# Tuning a nanobody against a bacterial DUF3501 protein

The target was a bacterial DUF3501 domain-containing protein.

Target sequence: MQRILRQDIRNLYEYEQLRKQFVAHIIELKKRRRIAVGPQVSFVFENRDTVQFQIQEMLRAERIVDEDKIQDEMDVYNSLIPPADALSATMFIEIVELRKIKQEIERFVGLERENRVRLELGDFQIPAIFESGHSTEFRISAVQYLTFPFSPEQKNVFCQRREPIRLRIHHPNYQHAAVLPPEMLAELSADLEGPLAPLIGGLR

Starting nanobody, numbered sequentially along the chain: QVQLVESGGGLVQAGGSLRLSCAASGFLIGSAYTAWYRQAPGKEREWVAAIDPPGDRTKYADSVKGRFTISRDNAKNTVYLQMNSLKPEDTAVYYCYVFNDEDYWGQGTQVTVSA

The predicted pose of the binder on its target:
Amino acid sequence: MQRILRQDIRNLYEYEQLRKQFVAHIIELKKRRRIAVGPQVSFVFENRDTVQFQIQEMLRAERIVDEDKIQDEMDVYNSLIPPADALSATMFIEIVELRKIKQEIERFVGLERENRVRLELGDFQIPAIFESGHSTEFRISAVQYLTFPFSPEQKNVFCQRREPIRLRIHHPNYQHAAVLPPEMLAELSADLEGPLAPLIGGLR
Amino acid sequence: QVQLVESGGGLVQAGGSLRLSCAASGFLIGSAYTAWYRQAPGKEREWVAAIDPPGDRTKYADSVKGRFTISRDNAKNTVYLQMNSLKPEDTAVYYCYVFNDEDYWGQGTQVTVSA
């Protein structure tokens, strides 16, 4: 998926004129890109539009107009754009009891370890790759950034949609799965196939 | 319901220090962009400092860099602004801000720095 380019970024004045429409678009887009897996974890699958929204909102919030600072924000958030033949997601851990934040977060320590968060596609399992720096042996951030890398075979199985596709968390303290709904599968298949998605029967 | 409550403002002499607190409820503060803004009398609200979840980055306005430190205590669900070497031009109402698909603002806390 192509990175956000400087020419894609609207200045603060232009963005204020477009913001209401863009917010409405992002709300609709996220209905097809957000999924809960159990009561405490949710995922948002990122694309160019969700990343551009984050960049523009941060530039707006900080009133950034300096070109070097604009590029710095772009560089940080462009890391969330799905690489070639991959999906990218932001994972959120929600804590119900504020008095127990430390205790509740500690239940998720080790979630980033091999194959504890994965996509399940027929006989294939695709472990999530966690961005480093958000966890230690003893702590985990409530927000994590994930990549799901696909082989050509896995991409074909995903895009054919012949069997349910699941997002699974298999951690000693948290075991849940969710089936990806059809509208999400359509969005994510387009992410994997790039800007000109072929017909499903006409595999690339 | 997201609620943000600032505290720690007050009157201090130039060169002094204050620590502002922003206690959050209704969401985990570690999962969202959190910032401090300030508004001096007759001026527009200006951004001061932020913590951004990607890379857990701290960012500062040039006018406060080296003097102010933003930090977060996730166990207390609270963001802090440590303000050192305060100047009369730092006098303002300081606001806590959170962005989590929507804008949320605290009520503000007054900081007054006497010459």

All structures and binding effects here were computed, not measured, and may be mistaken.

## Across the three binding loops

The first candidate combined Tyr33Gly in the binder's CDR1 loop with Tyr97Phe in CDR3, and was predicted to diminish binding. Tyr33 had rested against target Met58, Ala61 and Glu62 and hydrogen-bonded to that glutamate, while Tyr97 only grazed target Ala61. Losing the Tyr33 ring was the likelier problem, but the edits came together and the candidate could not be placed reliably. The starting design remained the running best.

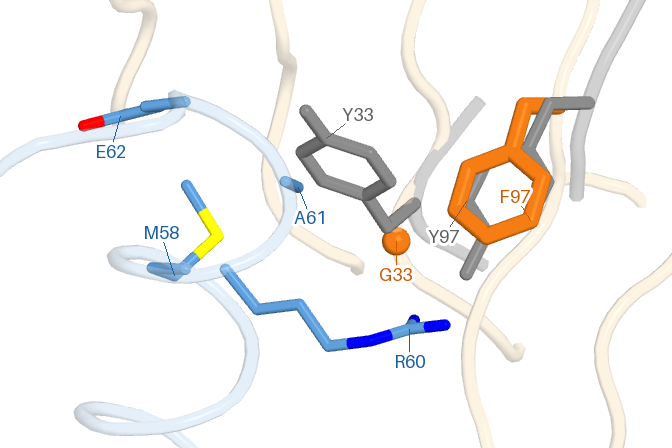
Tyr33Gly and Tyr97Phe, with old side chains in gray, new ones in orange, and target Met58, Arg60, Ala61 and Glu62 in blue. Here and below, any dashes link polar atoms that lie close in one sampled model; the discussion ignores those that don't recur across predictions.

Pro53Leu in CDR2 was predicted to boost binding and became the running best. The proline had only brushed target His134 and Tyr145, whereas the leucine made a backbone hydrogen bond to Tyr145. Proline restricts the backbone and lacks an amide hydrogen, so the gain may have come from the main chain.

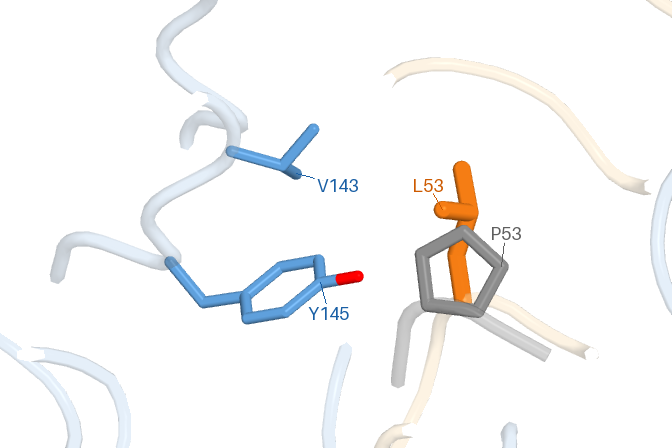
Pro53Leu beside target Val143 and Tyr145.

With Arg57Ser and Asp103Gln, the nanobody was far less likely to bind, by the model, and both were dropped. Binder Arg57 had formed a salt bridge with target Glu73 and leaned on Val76, while binder Asp103 had paired with target Arg19. Removing these charges together plausibly explained why no dependable complex emerged.

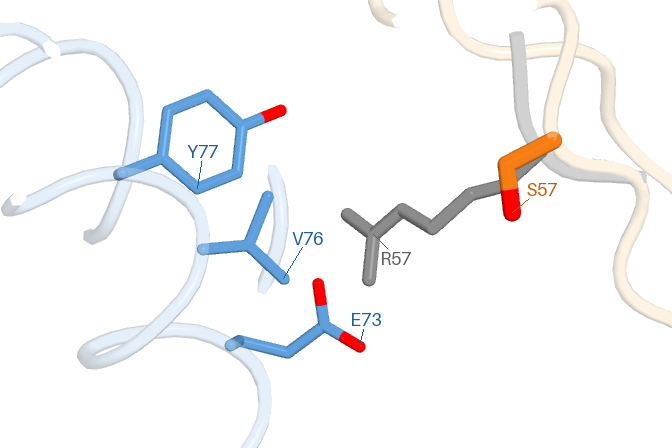
Arg57Ser, overlaid on the earlier pose, with target Glu73, Val76 and Tyr77.

Gly30Arg with Pro54Thr was predicted to diminish binding sharply, leaving the running best unchanged. Gly30 had lightly touched target Val143, and Pro54 had sat against target Val76 and Tyr77. Arginine may have crowded the surface, or threonine may have suited the hydrophobic patch poorly, but the new arrangement was too uncertain to tell.

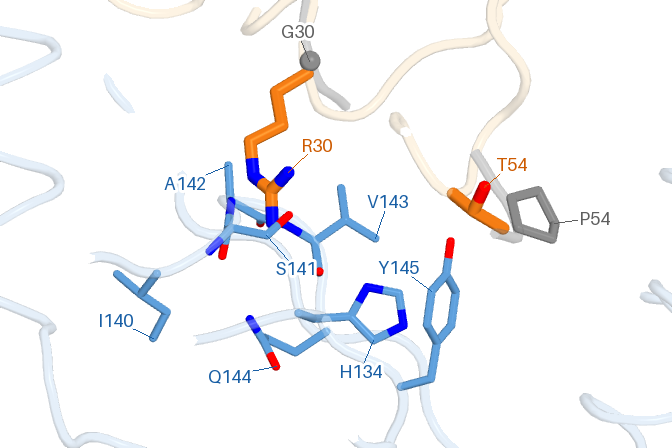
Pro54Thr and Gly30Arg, overlaid on the earlier pose, with target His134 and the stretch from Ile140 to Tyr145.

The next candidate carried Ser31Leu and Asp101Tyr. It was more likely to bind, by the model, and both were kept. Binder Leu31 retained the serine's contact with target Phe92 and added Ala142. Binder Tyr101 gave up salt bridges to target Lys30 and Arg34, but still lay against Lys30 and now reached target Phe53. Added hydrophobic contact apparently outweighed the lost charge pairs, though neither replacement was tested alone.

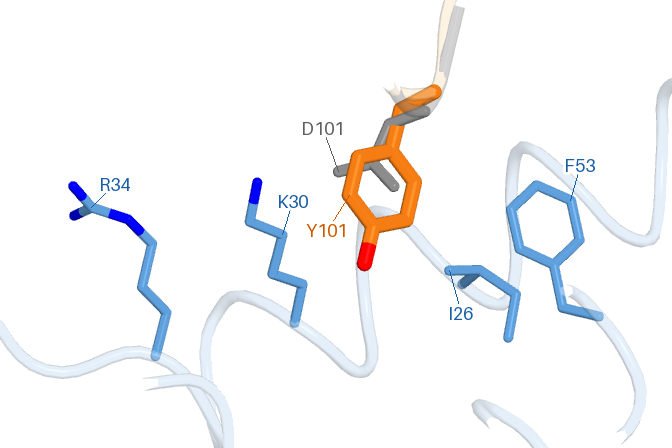
Asp101Tyr among target Ile26, Lys30, Arg34 and Phe53.

## CDR2 and its neighbors

Reverting with Leu53Pro was predicted to diminish binding greatly, so leucine stayed. The backbone hydrogen bond to target Tyr145 disappeared, leaving only glancing contacts with target His134, Val143 and Tyr145. This suggested that the bond mattered in this version of the loop.

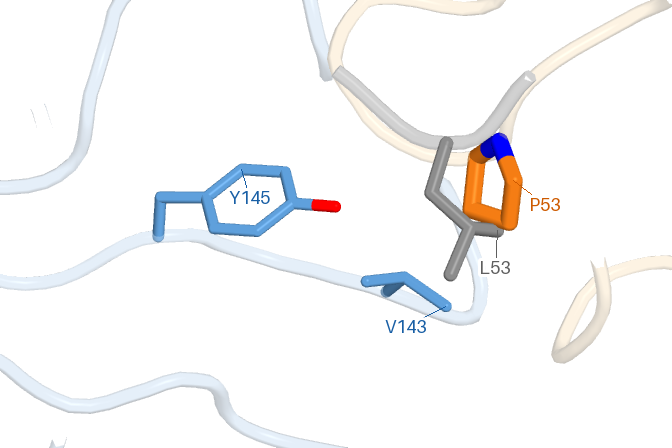
Leu53Pro next to target Val143 and Tyr145.

Pro54Leu and Tyr101Phe together made binding much less likely, by the model, and were set aside. Pro54 had contacted target Val76 and Tyr77, and Tyr101 had contacted target Lys30 and Phe53. Without a trustworthy new structure, the effects of loosening CDR2 and removing the tyrosine's hydroxyl could not be separated.

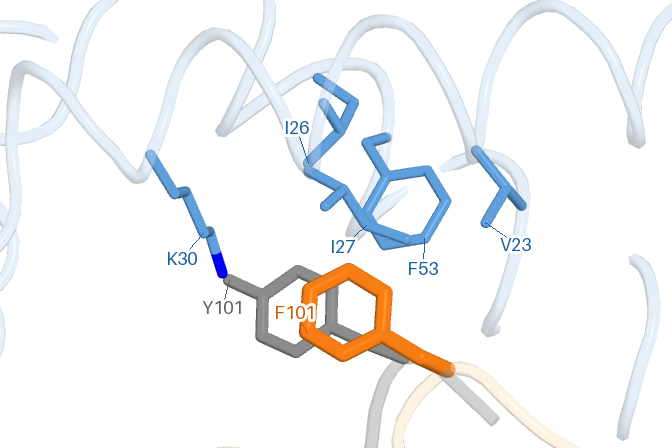
Tyr101Phe with target Val23, Ile26, Ile27, Lys30 and Phe53.

Pairing Tyr33Val with Leu53Phe was predicted to diminish binding severely, and neither was retained. The model found no convincing placement. Valine could not supply Tyr33's hydrogen bond to target Glu62 or match its broad ring, and phenylalanine may have disturbed the backbone bond to target Tyr145. Either could have been responsible.

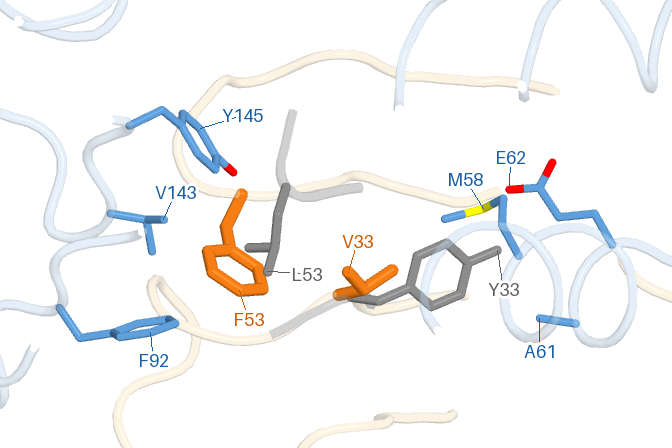
Tyr33Val and Leu53Phe, overlaid on the earlier pose, with target Met58, Ala61, Glu62, Phe92, Val143 and Tyr145.

## The target's helices and strands

Phe99Leu in CDR3 made the nanobody more likely to bind, by the model, and was carried forward. The phenylalanine had pressed against target Phe53 and Glu57, and the leucine kept only Glu57. A lost contact did not explain the gain, although a smaller side chain may have fitted this helix more easily.

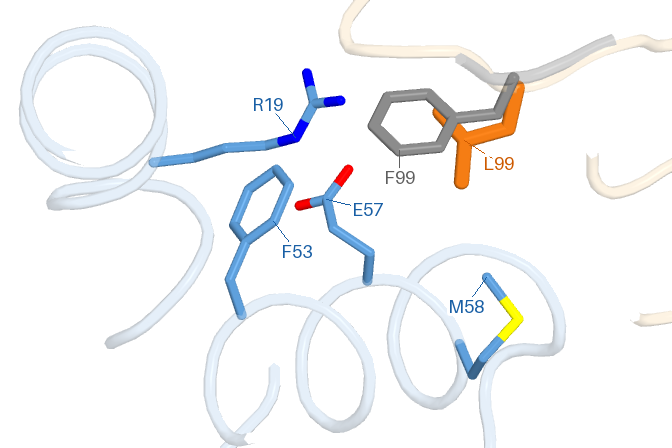
Phe99Leu with target Arg19, Phe53, Glu57 and Met58.

Leu28Asp plus Gly55Phe was predicted to boost binding, giving a new running best. Leu28 had nestled against target Glu94, Ile95 and Ile101, whereas aspartate only skimmed that region. Binder Phe55 met target Val76 and made a backbone hydrogen bond to target His134. Elsewhere, binder Leu53 gained target Val143, and binder Tyr101 traded packing on target Lys30 for Val23. The new CDR2 contacts may have offset the CDR1 losses, though neither edit was isolated.

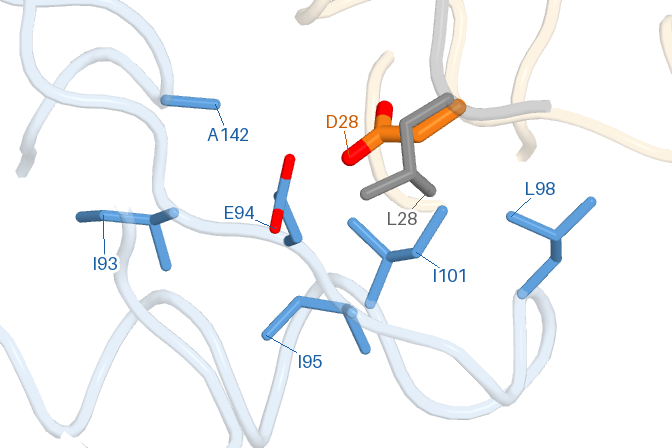
Leu28Asp near target Glu94, Ile95, Leu98 and Ile101.

Gly30Ser, Leu53Pro and Pro54Leu arrived together. By the model, this candidate was more likely to bind, and all three were adopted. Ser30 stayed peripheral, and Pro53 preserved the contact with target Val143. Binder Leu54 reached beyond target Tyr77 to Leu80 and Val143, a hydrophobic patch suited to leucine.

Both CDR2 replacements had appeared in much poorer candidates. Perhaps swapping the proline's place preserved the loop's stiffness, or the newly acquired Phe55 changed what its neighbors needed.

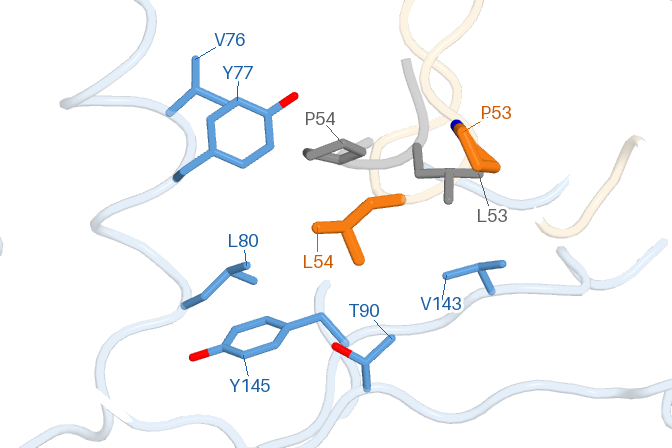
Pro54Leu and Leu53Pro with target Tyr77, Leu80, Val143 and Tyr145.

Asp52Val left predicted binding about the same and was not kept. The aspartate's hydrogen bond to target Tyr77 gave way to valine packing against target Met58. Binder Arg57 picked up a hydrogen bond to Tyr77 while some packing elsewhere was lost, so the changes may have cancelled out.

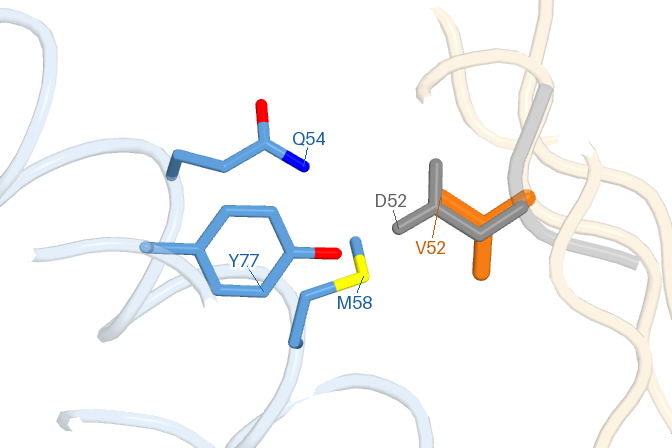
Asp52Val with target Gln54, Met58 and Tyr77.

The reversal Leu99Phe was predicted to diminish binding steeply, and leucine remained. Leu99 had by now only grazed the target, while phenylalanine regained target Phe53 and Glu57. However, binder Tyr101 lost its backbone hydrogen bond to target Arg19 and its contact with Val23. The larger ring seemingly shifted CDR3, at a cost that even a restored salt bridge between binder Asp103 and target Arg19 did not repay.

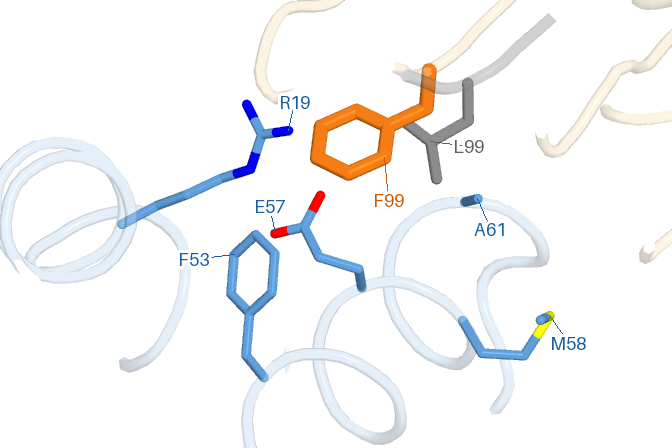
Leu99Phe beside target Arg19, Phe53, Glu57, Met58 and Ala61.

## Around CDR1 and CDR2

Combining Ala32Tyr with Asp52Val was predicted to boost binding, and both joined the running best. Neither alanine nor tyrosine at binder position 32 made a lasting target contact, and Val52 exchanged the hydrogen bond to target Tyr77 for faint contacts with it and Met58. Binder Leu54 gained target Tyr145, while binder Phe55 traded target Tyr77 for Glu131. Since Asp52Val alone had been neutral, Tyr32 probably helped indirectly, perhaps by shaping the loops together with the valine.

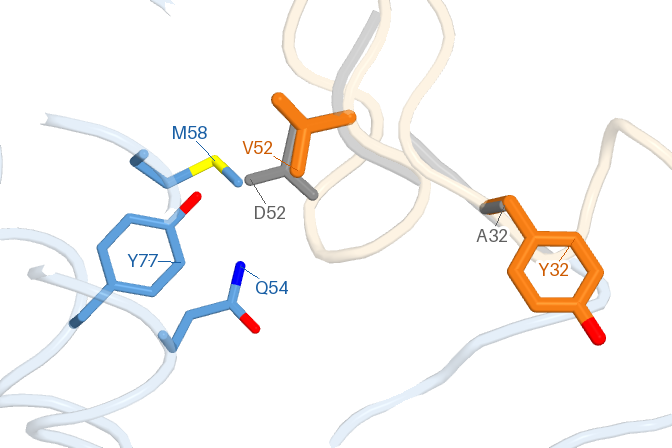
Asp52Val and Ala32Tyr with target Gln54, Met58 and Tyr77.

Leu31Lys left the nanobody less likely to bind, by the model, and was discarded. Leucine had lain against target Glu94 and Ala142. Lysine added a salt bridge to Glu94 but lost Ala142, and binder Leu54 lost target Tyr145. The charge pair appeared to be worth less than the packing it displaced.

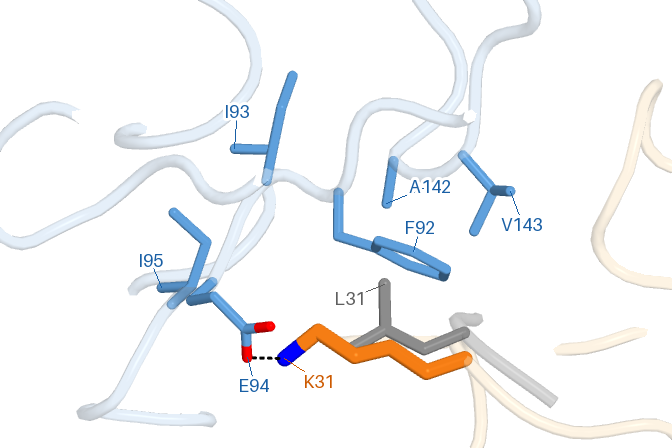
Leu31Lys among target Phe92, Glu94, Ala142 and Val143.

## The whole interface

The best design overall was the candidate that added Ala32Tyr and Asp52Val. It also carried Leu28Asp, Gly30Ser, Ser31Leu, Pro54Leu, Gly55Phe, Phe99Leu and Asp101Tyr. By the model, it was far more likely to bind than the start, and its interface was predicted with confidence.

Final nanobody: QVQLVESGGGLVQAGGSLRLSCAASGFDISLYYTAWYRQAPGKEREWVAAIVPLFDRTKYADSVKGRFTISRDNAKNTVYLQMNSLKPEDTAVYYCYVLNYEDYWGQGTQVTVSA

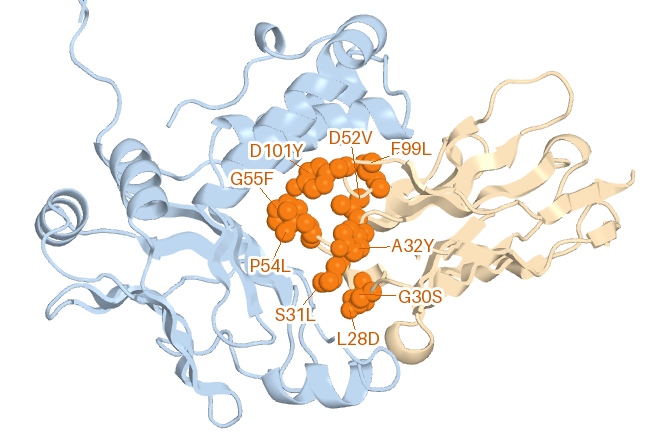
The final complex, with the target in pale blue, the binder in pale orange, and side chains that differ from the start as orange spheres.

The predictions favored hydrophobic side chains around the target's strands and the adjoining helix. Binder Leu31 covered target Ala142, binder Pro53 and Leu54 met target Val143, and binder Leu54 and Phe55 shared target Leu80. They also favored tyrosines that could both pack and hydrogen-bond, with binder Tyr33 at target Met58, Ala61 and Glu62, and binder Tyr101 at target Val23, Ile27, Lys30 and Phe53.

Complementary charges completed the modelled interface. Binder Arg57 and Lys59 paired with target Glu73, Lys59 also with target Glu62, and binder Asp62 and Asp103 with target Lys69 and Arg60, respectively.

The predictions argued against phenylalanine in place of binder Leu99 and lysine in place of Leu31. Less firmly, because the edits came in pairs, they discouraged shrinking Tyr33, neutralizing Arg57 and Asp103, or combining Arg30 with Thr54. They also favored choosing binder positions 53 to 55 as a unit, since proline at 53 fared poorly ahead of Pro54 and Gly55 but well ahead of Leu54 and Phe55.